# Side chains at the interface of a minibinder and a HEPN domain

Our target was a HEPN domain-containing protein from Actinomycetes.

Target sequence: MARWKRGESDVEALLAAGELQKLVGAAANGERLLEKATVTLTTARSAVETDPDSAFVLAYDASRQALTSLLAHQGLRPTTKGGHYAVEQAVRAQFSPGFRQFGALRRRRNELEYPERPGDDATQDEAAEAVDNAQAIIAAAQGLLDQIGMF

Starting minibinder: QKESYKELIKEGKMSVIMVADSMYLEMLLSAKNDKEKLKELAKELYDILNEYKDEFGEDYEEYKNDFKEFLKEYKEELGDEYEKLLKKIQ

The predicted pose of the binder on its target:
Amino acid sequence: MARWKRGESDVEALLAAGELQKLVGAAANGERLLEKATVTLTTARSAVETDPDSAFVLAYDASRQALTSLLAHQGLRPTTKGGHYAVEQAVRAQFSPGFRQFGALRRRRNELEYPERPGDDATQDEAAEAVDNAQAIIAAAQGLLDQIGMF
Amino acid sequence: QKESYKELIKEGKMSVIMVADSMYLEMLLSAKNDKEKLKELAKELYDILNEYKDEFGEDYEEYKNDFKEFLKEYKEELGDEYEKLLKKIQ
């Protein structure tokens, strides 16, 4: 099927810079990682009331797995050089602005890693919102994954 | 029966930010697969931006500009709706 054209030049730049690499064959399949994201989110939701910090971190992880699944389904994955940031750049180029809440989740998750500052802990409401945002990201990724071909 | 995005906002089930971002992704998919659905979603997103401007607060200008850029990008798919919506979102 026709590949996703939006953001194509930015994705090509990431490939040319060695920050992404192409996959072919059976490796170019995001379905398993998206299933994993759903399981991770189920765990996150179960923890909202008892451990909001962990619930938030797991919601972020589920979101990242869902976005990585889109790239894998296109036959793309980050190299060691590109790392986590290449995933975010590729997704932003192709699907902006729809996944912008992922960036907000990542920034807040980084703050929770370093709990020395006032207000560093997640509240139950904040964790619940993160789980809802992650659910929306997974649902959108599922819809795109059914429609998206190899890069 | 599926609840509308406006009902989800009114019931407090989704924030205006969550709704708008979800609608952009649905619009991206519709632009590829179903132009009539794209037009319906674009009109609905305009209504949400307009009706809930205060709830968007400081984010409103960013979301308004995103909407304008989306309209320009998908001008062909939107047909007559492009001109109508661009005038309204001014």

Every structure here was computed rather than measured, as was every verdict on whether binding rose, fell or held.

## The middle of helix 2, and helix 1

The first mutant carried L25→D in the binder's helix 2, and it was a predicted setback for binding. Leucine had rested against the target's G98, F99 and A140. Aspartate kept the A140 contact and formed hydrogen bonds to the target's Q101 and F99 backbone, but these probably could not repay the cost of burying a charge. Leucine stayed.

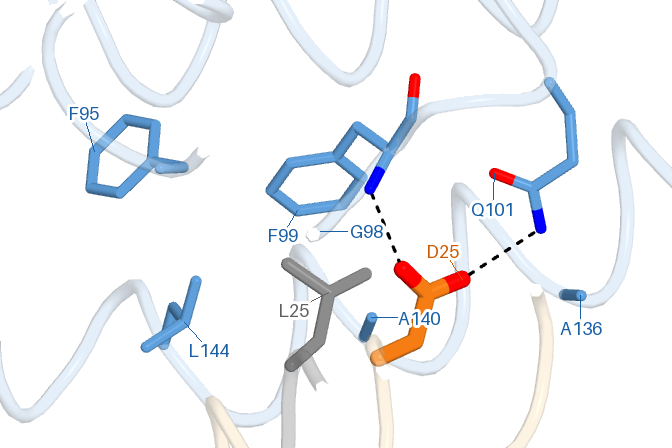
L25→D, with the old side chain in gray, the new one in orange and target residues including G98, F99, Q101 and A140 in blue. In every panel, a dashed line is a polar contact in that particular model; only those that persist from model to model count as bonds in the text.

Next came L25→P and L28→P, with L45→M in helix 3; modelled binding dropped sharply. L28 had nestled against the target's W4, R6 and F95, while L45 had made no lasting contact. This mutant could not be placed reliably on the target. Prolines disrupt helices, which made them plausible culprits, though no replacement was tested separately.

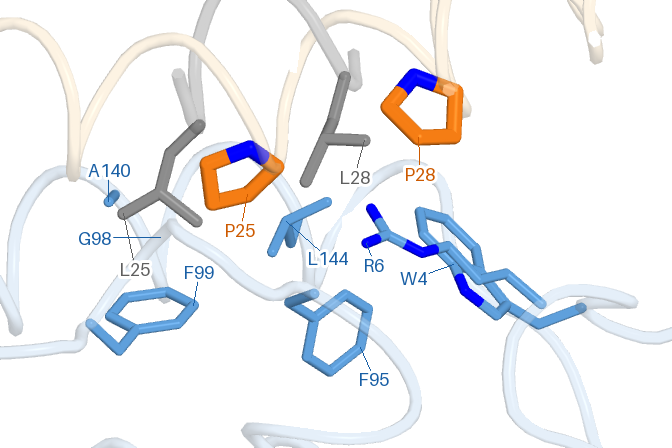
L25→P and L28→P, with target residues including W4, R6, F95 and F99.

L8→I, in helix 1, appeared to improve predicted binding. Neither side chain touched the target consistently. Elsewhere, the binder's D21 gained contact with the target's G98, and its L25 lost the target's A140, which hardly explained the gain. This mutant became the best design so far.

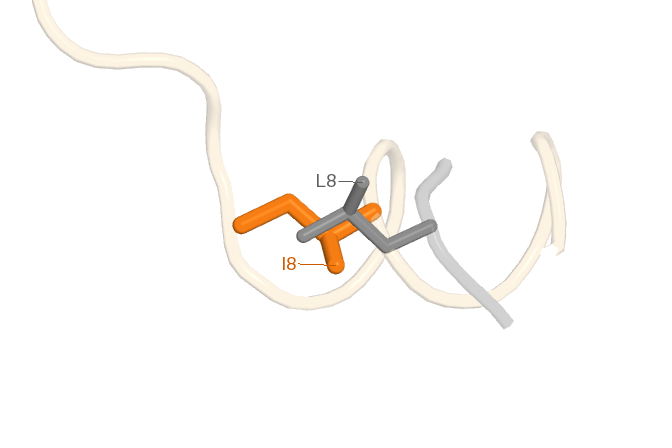
L8→I, with no target residue near enough to draw.

The bottom line on L28→D, back in helix 2, was much poorer predicted binding. No dependable bound structure emerged. Leucine had covered the target's aromatic W4 and F95, and a short carboxylate presumably made a poor substitute, even with the target's positive R6 nearby.

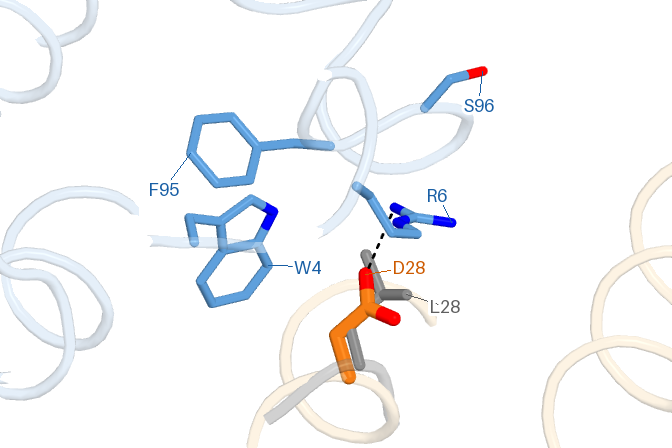
L28→D beside the target's W4, R6, F95 and S96.

## Around the target's P97, R100 and Q101

After I17→Q and M18→T in helix 2 and E73→W in helix 4, the binder was expected to bind more loosely. Q17 only grazed the target's Q101, where isoleucine had sat snugly. Position 18 exchanged contact with the target's N133 for a hydrogen bond to its E129. Tryptophan lay against the target's R6 but could not reproduce glutamate's salt bridge. Any of these trades could have been responsible.

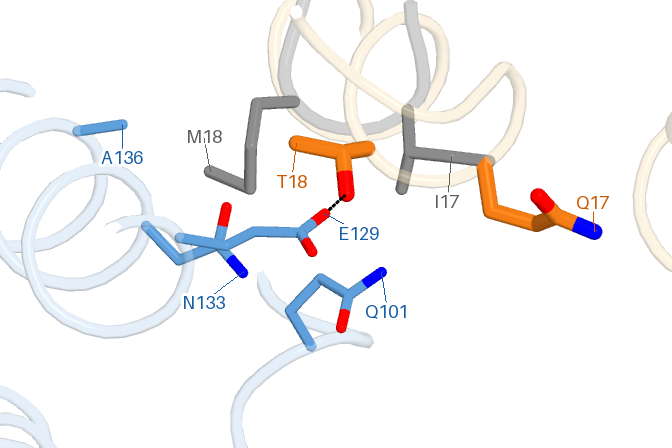
M18→T and I17→Q with the target's Q101, E129, N133 and A136.

Introduced alone into helix 2, Y24→F was a setback for computed binding. Both rings leaned on the target's P97, so the contacts did not explain why removing the hydroxyl hurt.

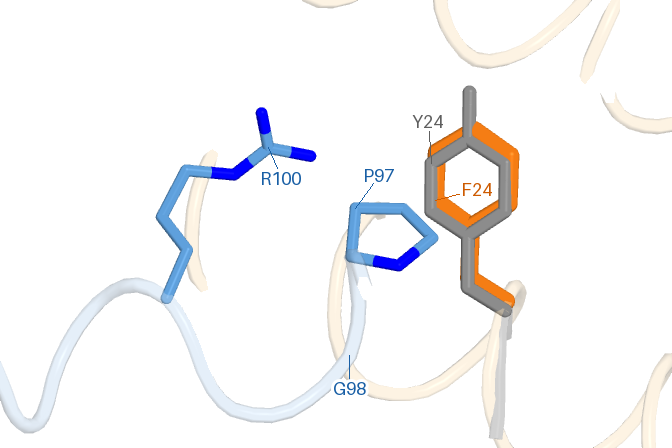
Y24→F beside the target's P97, G98 and R100.

Then came D66→E in helix 4; binding dropped, according to the model. Glutamate, like aspartate, touched the target's P97 and formed a salt bridge with its R100. The longer chain may have been harder to hold in place, but the contacts showed no difference.

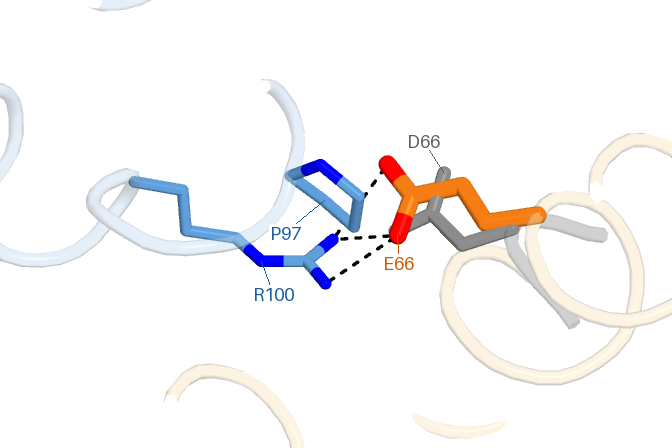
D66→E with the target's P97 and R100.

Together, Y24→Q, Y63→I and D66→S appeared to impair predicted binding severely. The binder's Y24 and D66 had covered the target's P97, while Y63 and D66, both in helix 4, had held its R100 by hydrogen bond and salt bridge. With the rings and the charge gone, no convincing complex formed, suggesting that this group mattered collectively. The best design so far still carried only L8→I.

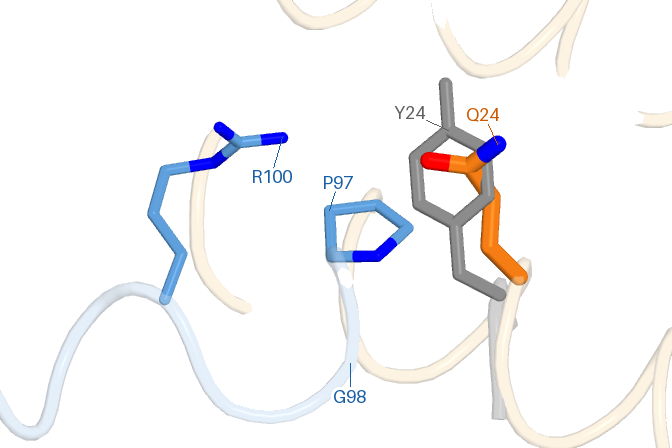
Y24→Q with the target's P97, G98 and R100.

The verdict on D21→E with S22→R, both in helix 2, was greatly improved predicted binding. Aspartate had formed a salt bridge with the target's R100. Glutamate, one carbon longer, instead hydrogen-bonded to the backbone of R100 and Q101 and to the Q101 side chain. R22 brushed the target's A136, A139 and A140, where serine had made no regular contact. Meanwhile, the binder's E62 settled against R100 as Y63 let go. Reaching the backbone was a plausible source of the gain, but the replacements came together, and both were carried forward.

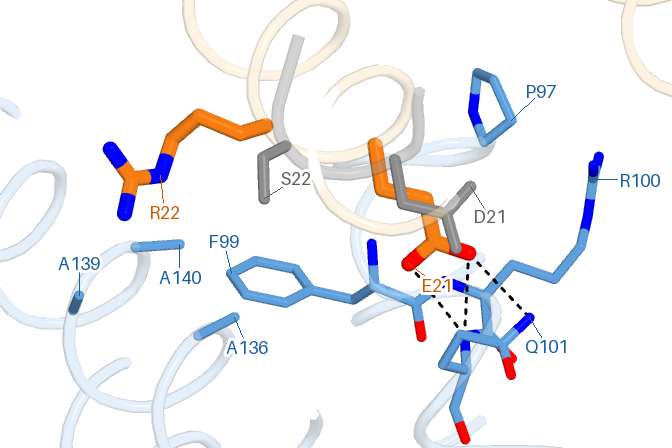
D21→E and S22→R, with target residues including R100, Q101, A136 and A140.

## Along helix 2, from the target's Q101 to its W4

After E21→D, Y24→F and K32→Q, the binder was predicted to bind about as before. Position 21 gave up its backbone hydrogen bonds and regained the salt bridge to the target's R100, while F24 stayed on the target's P97. K32 had bonded to the target's backbone at A2; Q32 did so at R3 and K5 and also touched W4. Gains and losses may have cancelled, and none of these replacements was kept.

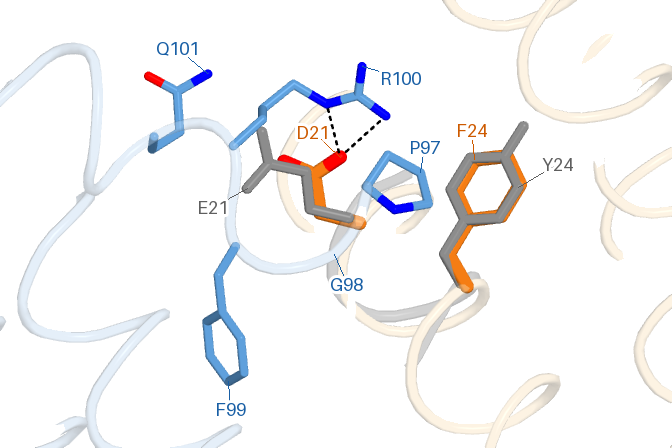
E21→D and Y24→F with the target's P97 through Q101.

Introduced together, Y24→F, K32→L and N33→K were an improvement for modelled binding. The ring at position 24 remained on the target's P97. L32 traded lysine's hydrogen bond for nonpolar contact with the target's W4, and K33 hydrogen-bonded to the target's Q147, which asparagine had only skimmed in the best design so far. Since Y24→F alone had hurt an earlier design, the benefit probably lay at position 32, position 33 or both. All three replacements went forward.

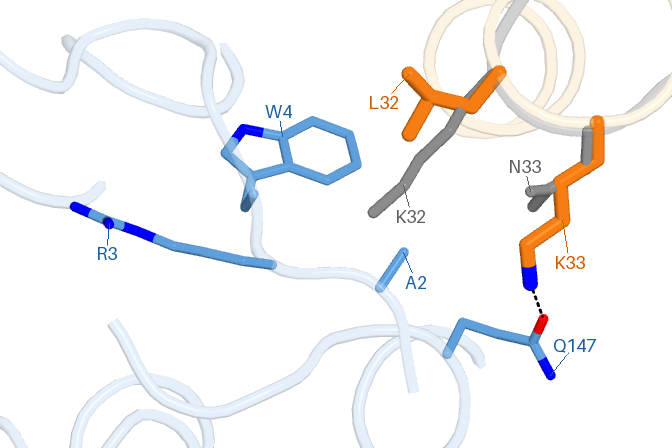
K32→L and N33→K with the target's A2, R3, W4 and Q147.

The next mutant tried M18→E; computed binding fell. Methionine had stretched across the target's Q101, N133 and A136, whereas glutamate touched only A136. The smaller footprint, and perhaps repulsion from the target's nearby D132, could account for the loss.

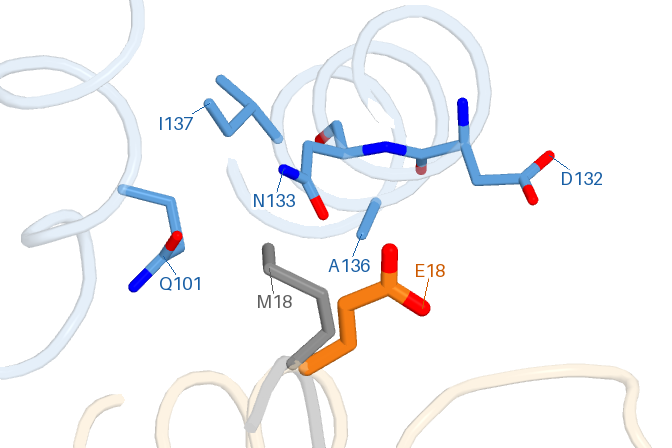
M18→E, with target residues including Q101, D132, N133 and A136.

E21→D, L29→S and L32→K appeared to impair binding in the prediction. The binder shifted on its target, and D21 again made a salt bridge in place of backbone hydrogen bonds. L29 had touched the target's W4, L144 and Q147, but serine met only A139, while position 32 left W4 for Q147. Both stretches of the helix had seemingly lost some grip, though the blame could not be divided. The mutant was set aside.

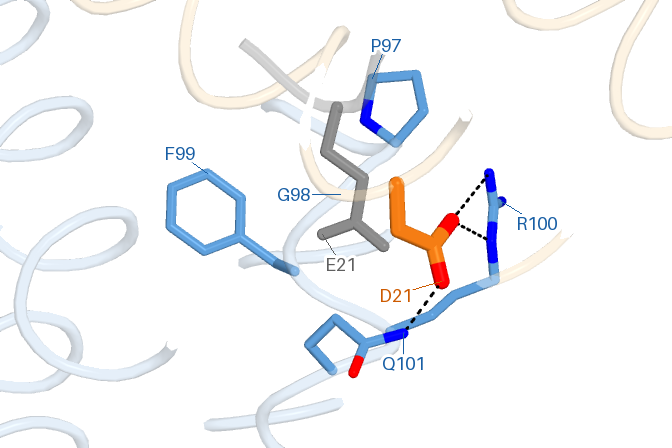
E21→D with the target's P97 through Q101.

## Helix 4 and the face of helix 2

The bottom line on E62→D, in helix 4, was essentially unchanged predicted binding. The shorter acid still touched the target's R100 but lost its salt bridge. That bridge seemed dispensable, perhaps because the binder's D66 also paired with R100. E62 was retained.

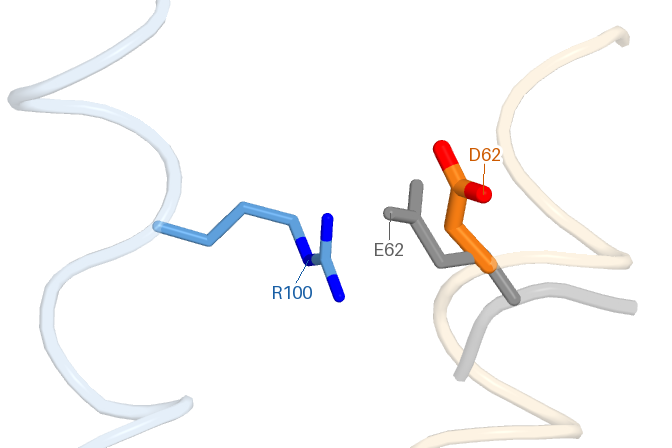
E62→D beside the target's R100.

After M18→R, R22→M and F24→D, the binder was expected to bind far more loosely. R18 left methionine's partners to form salt bridges with the target's E129 and D132. Position 22 moved from the target's A140 to A136, and D24 kept the target's P97 while pairing with its R100. But the whole binder shifted, and its E21 lost the hydrogen bond to the R100 backbone. The new salt bridges apparently could not make up for the disturbed fit.

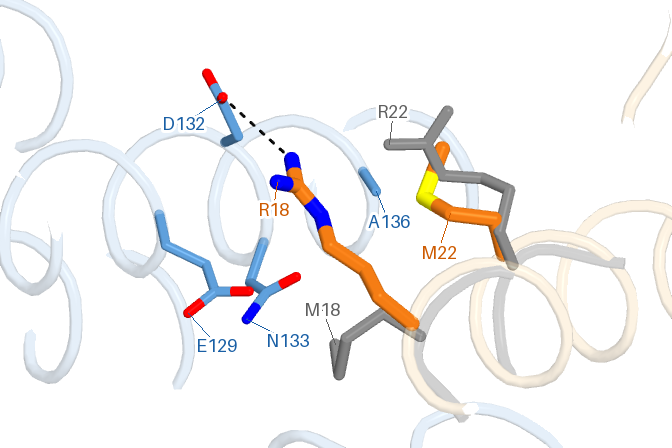
M18→R and R22→M with the target's E129, D132, N133 and A136, the old binder overlaid on the new pose.

Introduced into the best design so far, L25→F was a large setback for predicted binding. Leucine had fitted among the target's F95, G98, F99 and L144. Phenylalanine reached only A140 and L144, and the binder's M18 and R22 lost contacts too. Taken with the aspartate mutant, this suggested a site that selected for shape as well as nonpolar character.

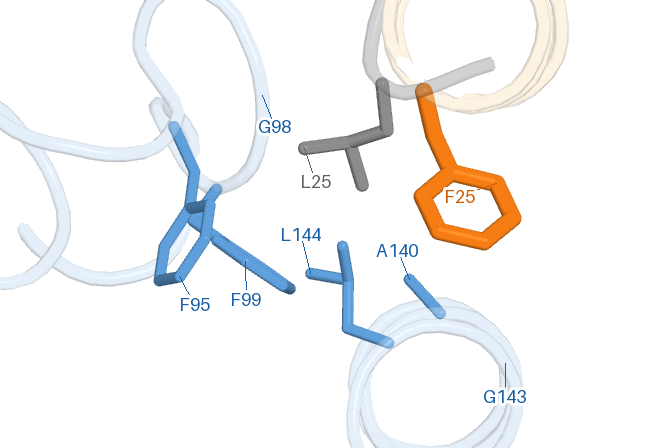
L25→F, with target residues including F95, F99, A140 and L144.

## The whole interface

The best design overall carried L8→I, D21→E, S22→R, Y24→F, K32→L and N33→K. Its interface was modelled with confidence, and it was predicted to bind far better than the starting design.

Final sequence: QKESYKEIIKEGKMSVIMVAERMFLEMLLSALKDKEKLKELAKELYDILNEYKDEFGEDYEEYKNDFKEFLKEYKEELGDEYEKLLKKIQ

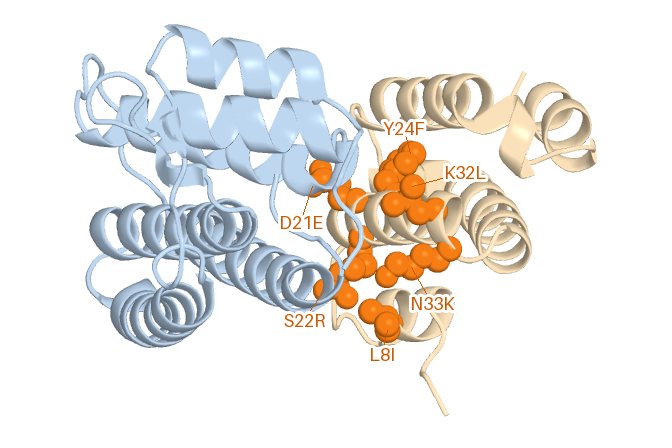
The final complex, with the target in pale blue, the binder in pale orange and the replaced side chains as orange spheres.

So what did this target want? The predictions favored an unbroken helix 2 with a nonpolar face: L25 against the target's F95, G98, F99 and L144, and L28, L29 and L32 around its W4. At the other end of that face, they favored I17 and M18 over the target's Q101, with methionine extending to its N133 and A136.

Around that core, they favored an aromatic ring at binder position 24 on the target's P97, with tyrosine ahead in the only direct comparison. E21 reaching the target's backbone, R22 beside its A140 and K33 bonding to its Q147 all belonged to favored combinations, as did L32, though none was isolated. From helix 4, Y63 and D66 flanked the target's R100, with aspartate preferred to glutamate at position 66 and either acid tolerated at 62.

The predictions disfavored prolines in helix 2, acids at binder positions 18, 25 and 28, and a bulky ring at 25. Extra hydrogen bonds and salt bridges did not rescue mutants that disturbed the nonpolar fit.